# Mutational analysis of a minibinder designed against ribosomal protein bS6

Target, small ribosomal subunit protein bS6 from a Deltaproteobacteria bacterium: MRDYESMVLISPDLNPEEAKGVIEDLKRMITSAGGEVVRVEEWGLRDLAYPIKKKTKAYYFLLYFRAKAGFTAEYERNLELREDVLRYLTLRLEDGIPPAKGEEKACSTSTG

Starting minibinder, 83 residues: RLSAAELLPVGDAALARAEELTEEDEDVELEPQDFTYTLSDGRTVSARFEARRRDGTLTIEGLWYYDAADDRWYRVESFMFRR

The site centred on the target's β-sheet, including Glu5, Leu9 and the strand from Arg87 to Leu91, and extended to a loop bearing Tyr50 and a helix bearing Glu76 and Glu80. The binder laid its first helix across the sheet and ran its C-terminal tail alongside that strand. All structures and effects on binding were computed, and none was measured.

## 1. Glu77Ser and Met80Ala

Combining Glu77Ser and Met80Ala in the binder's tail caused a large predicted loss. Glu77 had rested against target Tyr4 and Leu91 and paired its backbone with Thr90, whereas serine only grazed the strand. Met80 had reached target Glu80, Val85 and Tyr88; alanine retained only Tyr88, without the backbone hydrogen bond. Either truncation could have loosened the tail. The starting sequence remained the working design.

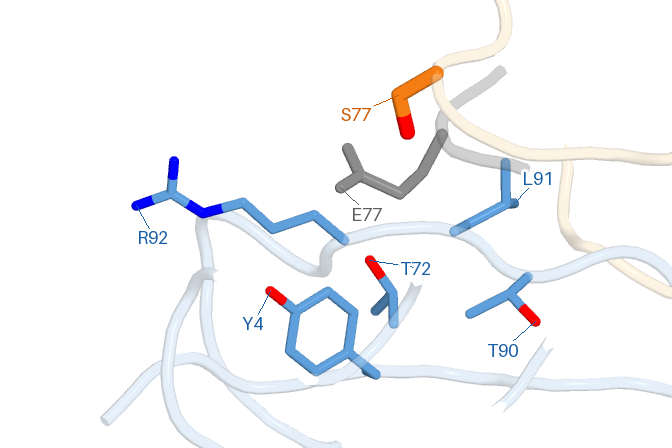
Glu77Ser, with the old side chain in gray, the new one in orange, and target Tyr4, Thr90, Leu91 and Arg92 in blue. Each close-up shows one of several predicted models, with close polar atoms joined by dashes; only those that persist from model to model count as bonds in the text.

## 2. Leu8Phe

The Leu8Phe variant was a poorer predicted binder and was dropped. From the binder's first helix, leucine had contacted target Leu9 and Tyr60. Phenylalanine spread over target Met7, Leu9, Arg87, Tyr88 and Leu89, while binder Glu77 lost its hold on target Tyr4 and Thr90. Despite its wider reach, the rigid ring may have been too bulky to sit well against the sheet.

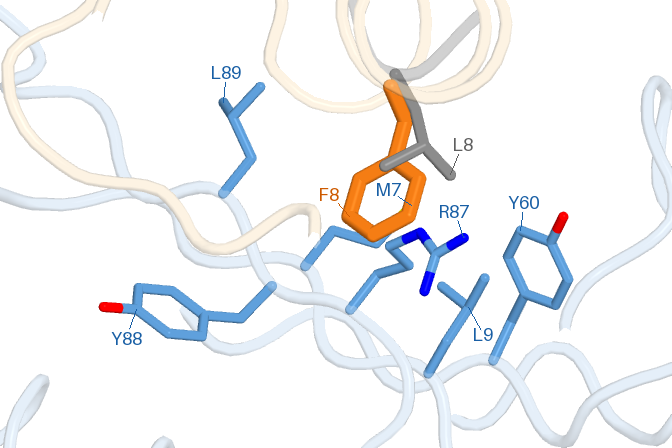
Leu8Phe among target Met7, Leu9, Tyr60, Arg87, Tyr88 and Leu89.

## 3. Ser3Glu and Arg82Ile

Ser3Glu with Arg82Ile was predicted to be neutral, and neither was kept. Binder residue 3 remained at the fringe of target Glu5 and Leu91. In the tail, Ile82 gave up arginine's salt bridge to target Glu80 and made a backbone hydrogen bond to Arg87, suggesting that the bridge was replaceable.

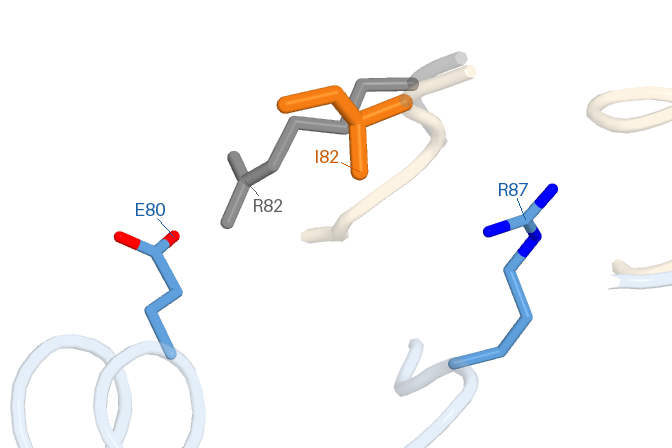
Arg82Ile with target Glu80 and Arg87.

## 4. Ala13Phe and Ser78His

Ala13Phe and Ser78His together left predicted binding essentially unchanged. On the binder helix, Phe13 leaned against target Tyr50, which alanine had scarcely reached. In the tail, His78 preserved serine's hydrogen bonds to target Glu76 and Thr90 and added packing against Thr90. Contacts lost by binder Val76 and Glu77 may have offset these additions. The pair was not retained.

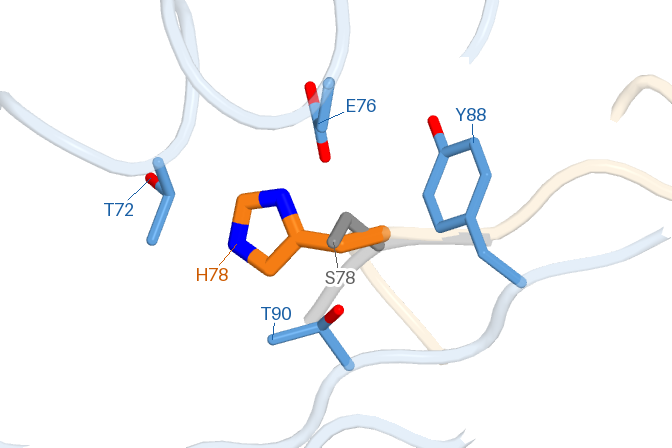
Ser78His beside target Thr72, Glu76, Tyr88 and Thr90.

## 5. Arg82Gly

Arg82Gly produced neither a predicted gain nor a loss and was set aside. Glycine removed the tail's salt bridge to target Glu80 and made no lasting contact of its own. Binder Val76 and Glu77 also shed contacts. The bridge apparently contributed little, as is common for ion pairs that compete with water.

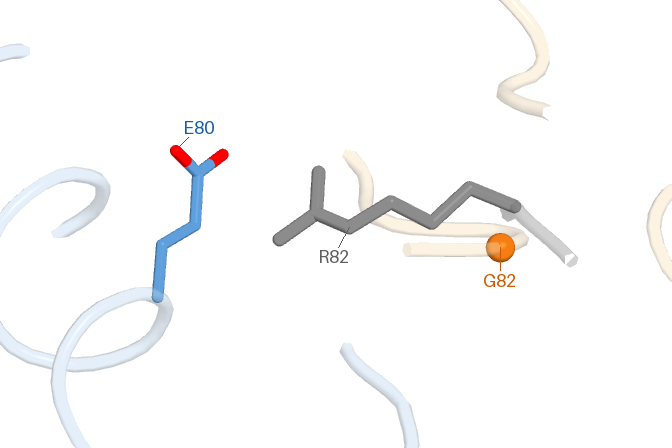
Arg82Gly and target Glu80.

## 6. Leu8Met

Leu8Met was predicted to be neutral, so leucine stayed in the binder helix. Methionine maintained contact with target Leu9 and exchanged Tyr60 for Met7, Arg87 and Tyr88. Its flexible chain may have adapted to the sheet more readily than phenylalanine's ring. Binder Glu77 lost the same contacts as in trial 2, making them an unlikely sole cause of that earlier result.

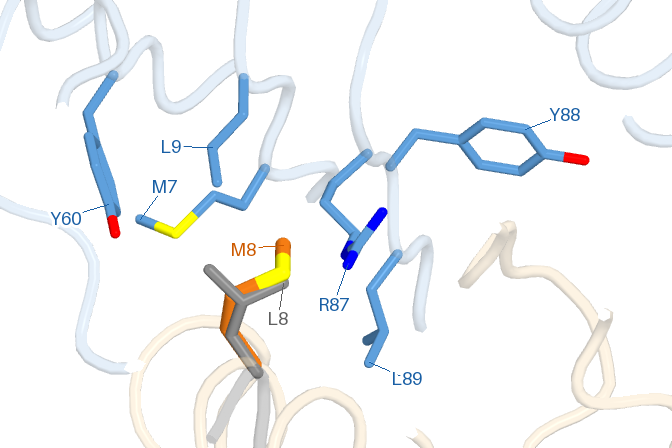
Leu8Met with target Met7, Leu9, Tyr60, Arg87, Tyr88 and Leu89.

## 7. Leu7Phe and Arg82Lys

A predicted loss followed Leu7Phe and Arg82Lys, and both were discarded. Leu7 of the binder helix had spanned target Leu89 and Leu91, but phenylalanine met only Leu89, from which binder Val76 and Phe81 withdrew. Lys82 traded the salt bridge to target Glu80 for a backbone hydrogen bond to Arg87. Because position 82 had tolerated even glycine, crowding by the new ring was the likelier cause.

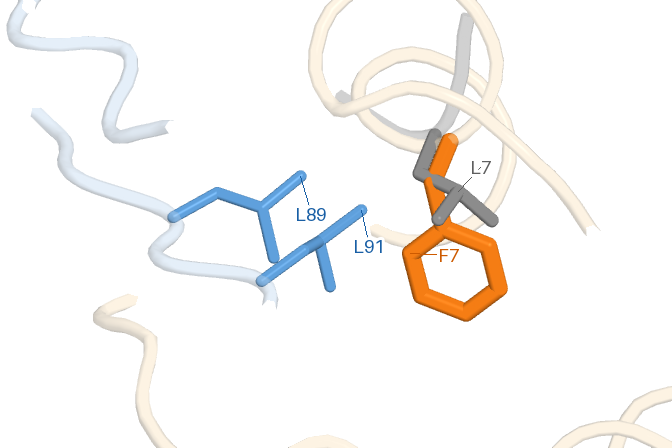
Leu7Phe next to target Leu89 and Leu91.

## 8. Ser3Asn and Leu7Phe

Ser3Asn with Leu7Phe gave a far poorer predicted binder, leaving the working design unchanged. Asn3, like serine, only brushed the target. Phe7 again missed target Leu91, and binder Ser78 switched a hydrogen bond from target Glu76 to Thr90. The recurrence cast further suspicion on Phe7, although it was never tested alone and the contacts did not explain the larger penalty.

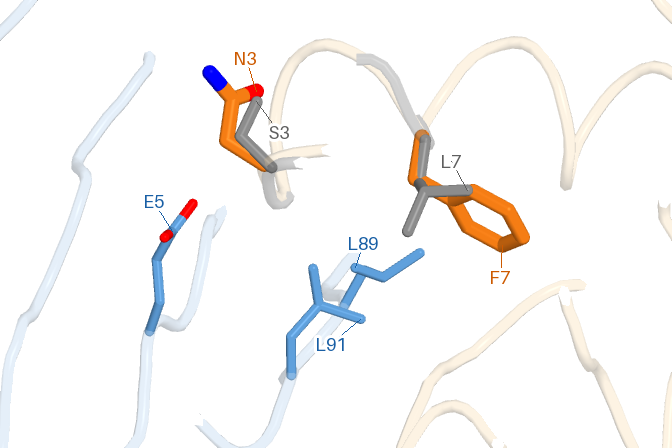
Leu7Phe and Ser3Asn with target Glu5, Leu89 and Leu91.

## 9. Glu77Arg

Glu77Arg was predicted to be beneficial and entered the working design. Arginine gave up glutamate's contacts with target Tyr4, Thr90 and Leu91 and only just reached target Glu76. Binder Ser78 gained packing against target Thr90, while binder Val76 parted from Leu91. These contacts did not account for the gain. Reversing the charge may have suited the acidic face of the target helix.

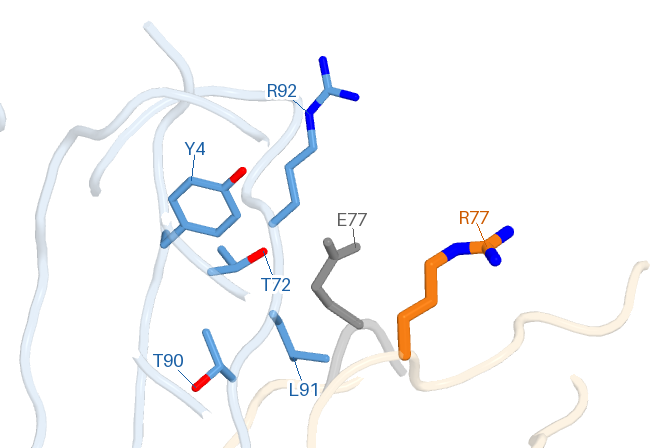
Glu77Arg with target Tyr4, Thr72, Thr90, Leu91 and Arg92.

## 10. Ala5Gly and Glu19Asp

Against the new working design, Ala5Gly plus Glu19Asp was predicted to be deleterious and was not adopted. Both shortened side chains on the binder helix. Gly5 largely lost alanine's contact with target Trp43, and Asp19 lacked the hydrogen bond that glutamate had made to target Tyr50. Glycine also tends to destabilize helices, but these possible causes could not be separated.

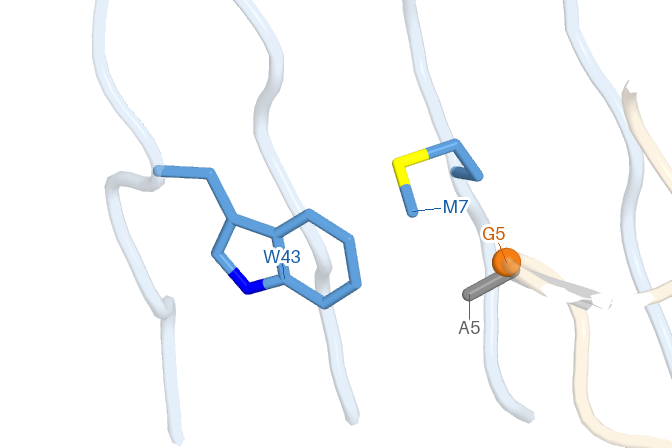
Ala5Gly near target Met7 and Trp43.

## 11. Leu8Glu

Leu8Glu made no appreciable difference to predicted binding and was not carried forward. In place of leucine's contacts with target Leu9 and Tyr60, glutamate lay against Met7 and Arg87 and formed a salt bridge with the latter. That pairing plausibly compensated for bringing a charge onto a largely hydrophobic patch.

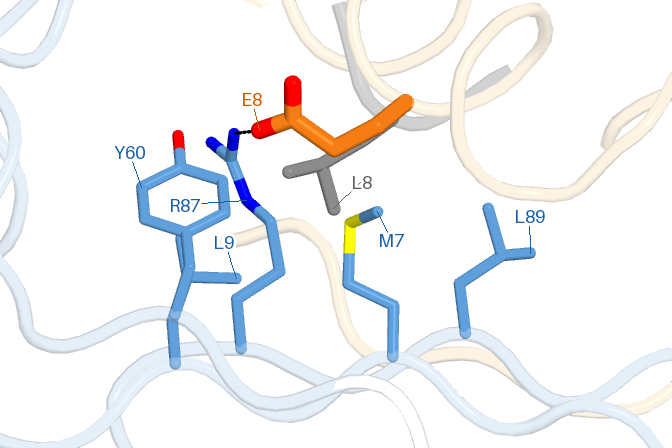
Leu8Glu amid target Met7, Leu9, Tyr60, Arg87 and Leu89.

## 12. Ser78Lys

Ser78Lys resulted in a predicted loss, and the tail kept its serine. Lysine maintained the backbone pairing with target Thr90 and extended to Thr72, but formed neither serine's hydrogen bond nor a salt bridge with Glu76. Binder Leu7, Val76 and Phe81 all lost contact with target Leu89. The long side chain may have fitted poorly between the target's helix and strand, despite its complementary charge.

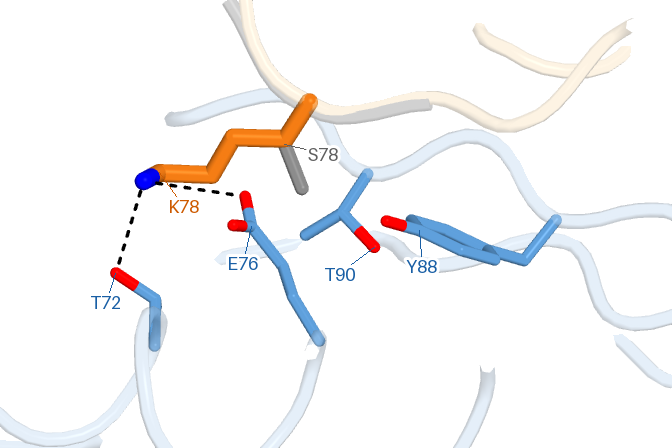
Ser78Lys alongside target Thr72, Glu76, Tyr88 and Thr90.

## 13. Leu15Tyr and Arg83Trp

Leu15Tyr and Arg83Trp were jointly predicted to be strongly deleterious and were rejected. On the binder helix, residue 15 hardly met target Arg87 in either form. The binder's terminal Arg83 had lain against target Tyr50 and hydrogen-bonded to it and to the Pro51 backbone; tryptophan contacted Lys53 instead. Binder Phe79 and Arg82 also lost backbone hydrogen bonds. This pointed to a loosened tail, without excluding an effect of Tyr15.

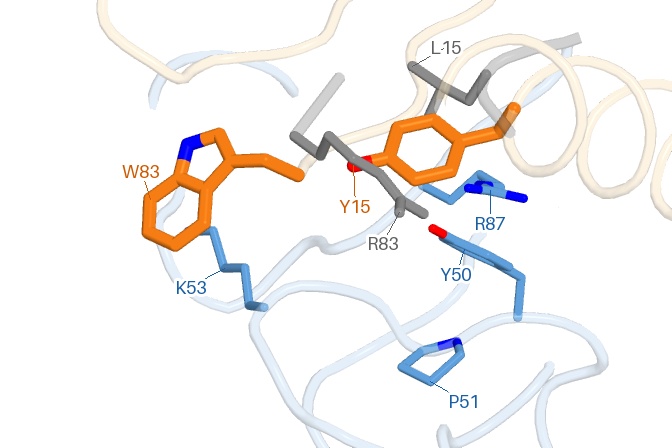
Arg83Trp and Leu15Tyr with target Tyr50, Pro51, Lys53 and Arg87.

## 14. Phe79Met and Met80Asp

The tail mutations Phe79Met and Met80Asp brought a large predicted loss and were not kept. Met79 lacked phenylalanine's contact with target Leu89. Asp80 preserved the backbone pairing with target Tyr88 and added a hydrogen bond to Arg87, but no longer reached Glu80 or Val85. A short carboxylate was probably ill suited to this partly hydrophobic, partly acidic surface, although its effect was not isolated.

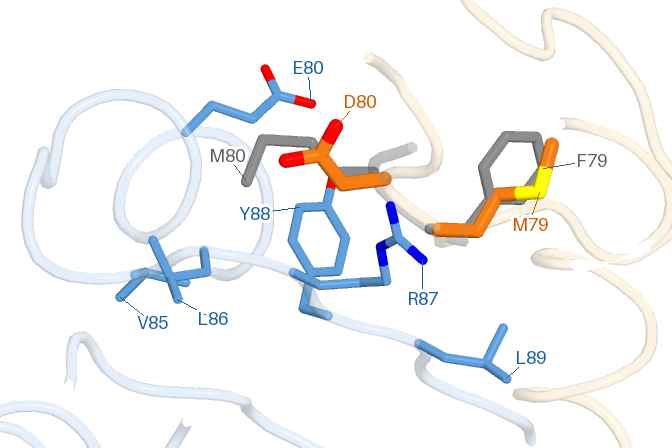
Met80Asp and Phe79Met with target Glu80, Val85, Arg87, Tyr88 and Leu89.

## 15. Leu8Ile and Ser78Ala

Leu8Ile with Ser78Ala yielded a better predicted binder, which became the working design. Isoleucine kept target Leu9 and exchanged Tyr60 for Met7, Arg87 and Leu89. Further along the binder helix, Asp12 gained contact with target Ile52, and Ala13 with Tyr50. In the tail, Ala78 relinquished serine's interactions with target Glu76 and Thr90, and binder Phe79 and Met80 lost contacts too. Better seating of the helix may have outweighed these losses, but neither mutation could be credited individually.

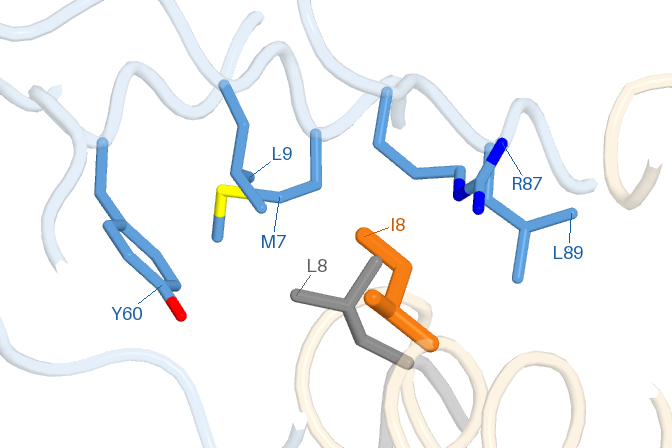
Leu8Ile among target Met7, Leu9, Tyr60, Arg87 and Leu89.

## 16. Met80Lys

Met80Lys led to a large predicted loss, so methionine was retained in the tail. It had lain against target Tyr88 and Leu89. Lysine contacted target Glu80 and Tyr88 and hydrogen-bonded to the backbones of Val85 and Tyr88, while binder Ala4 and Ile8 came away from target Leu89. The new polar contacts may not have repaid the cost of partly burying a charge and disturbing the helix.

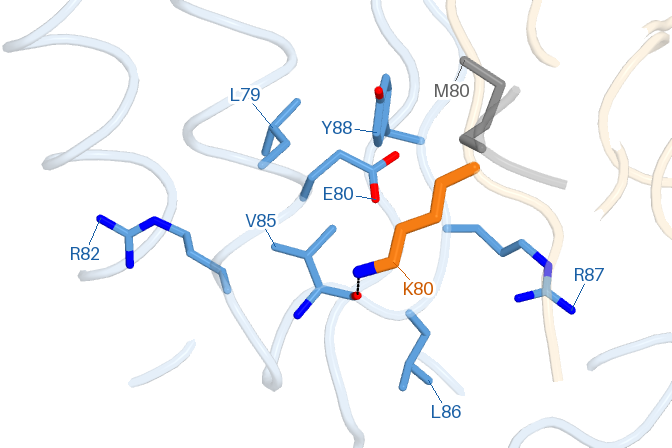
Met80Lys with target Leu79, Glu80, Val85, Arg87 and Tyr88.

## Final design and interface requirements

The best design came from trial 15. It carried Leu8Ile, Glu77Arg and Ser78Ala and was a far better predicted binder than the start, with a confidently modelled interface.

Final sequence: RLSAAELIPVGDAALARAEELTEEDEDVELEPQDFTYTLSDGRTVSARFEARRRDGTLTIEGLWYYDAADDRWYRVRAFMFRR

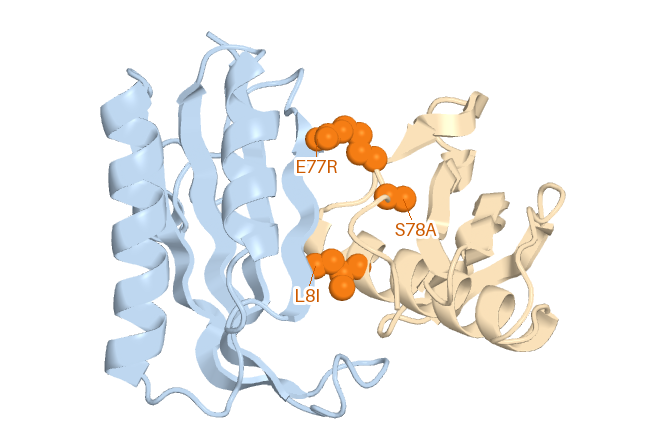
The final complex, with the target in pale blue, the binder in pale orange and side chains that differ from the start as orange spheres.

On the binder helix, the predictions favor aliphatic side chains facing the target's sheet: Ala4 and Leu7 over target Leu89 and Leu91, Ala5 against Trp43, and Ile8 among Met7, Leu9 and Leu89. Binder Asp12 pairs with target Arg87, and binder Ala13, Ala16 and Tyr37 gather around target Tyr50. Position 8 tolerates methionine or glutamate, but phenylalanine is disfavored there and probably at position 7.

In the tail, they favor an uncharged, hydrophobic methionine at position 80 against target Tyr88; every variant replacing it showed a large predicted loss. Arginine is preferred to glutamate at 77, where it ultimately formed a salt bridge with target Glu76. Position 78 accepts serine, alanine or histidine but disfavors lysine, and position 82 is permissive. Paired mutations suggest, less firmly, keeping binder Ala5, Glu19, Phe79 and Arg83. Overall, the predictions favor close aliphatic packing on the sheet and disfavor extra bulk or unpaired charge within that patch, even when these add contacts.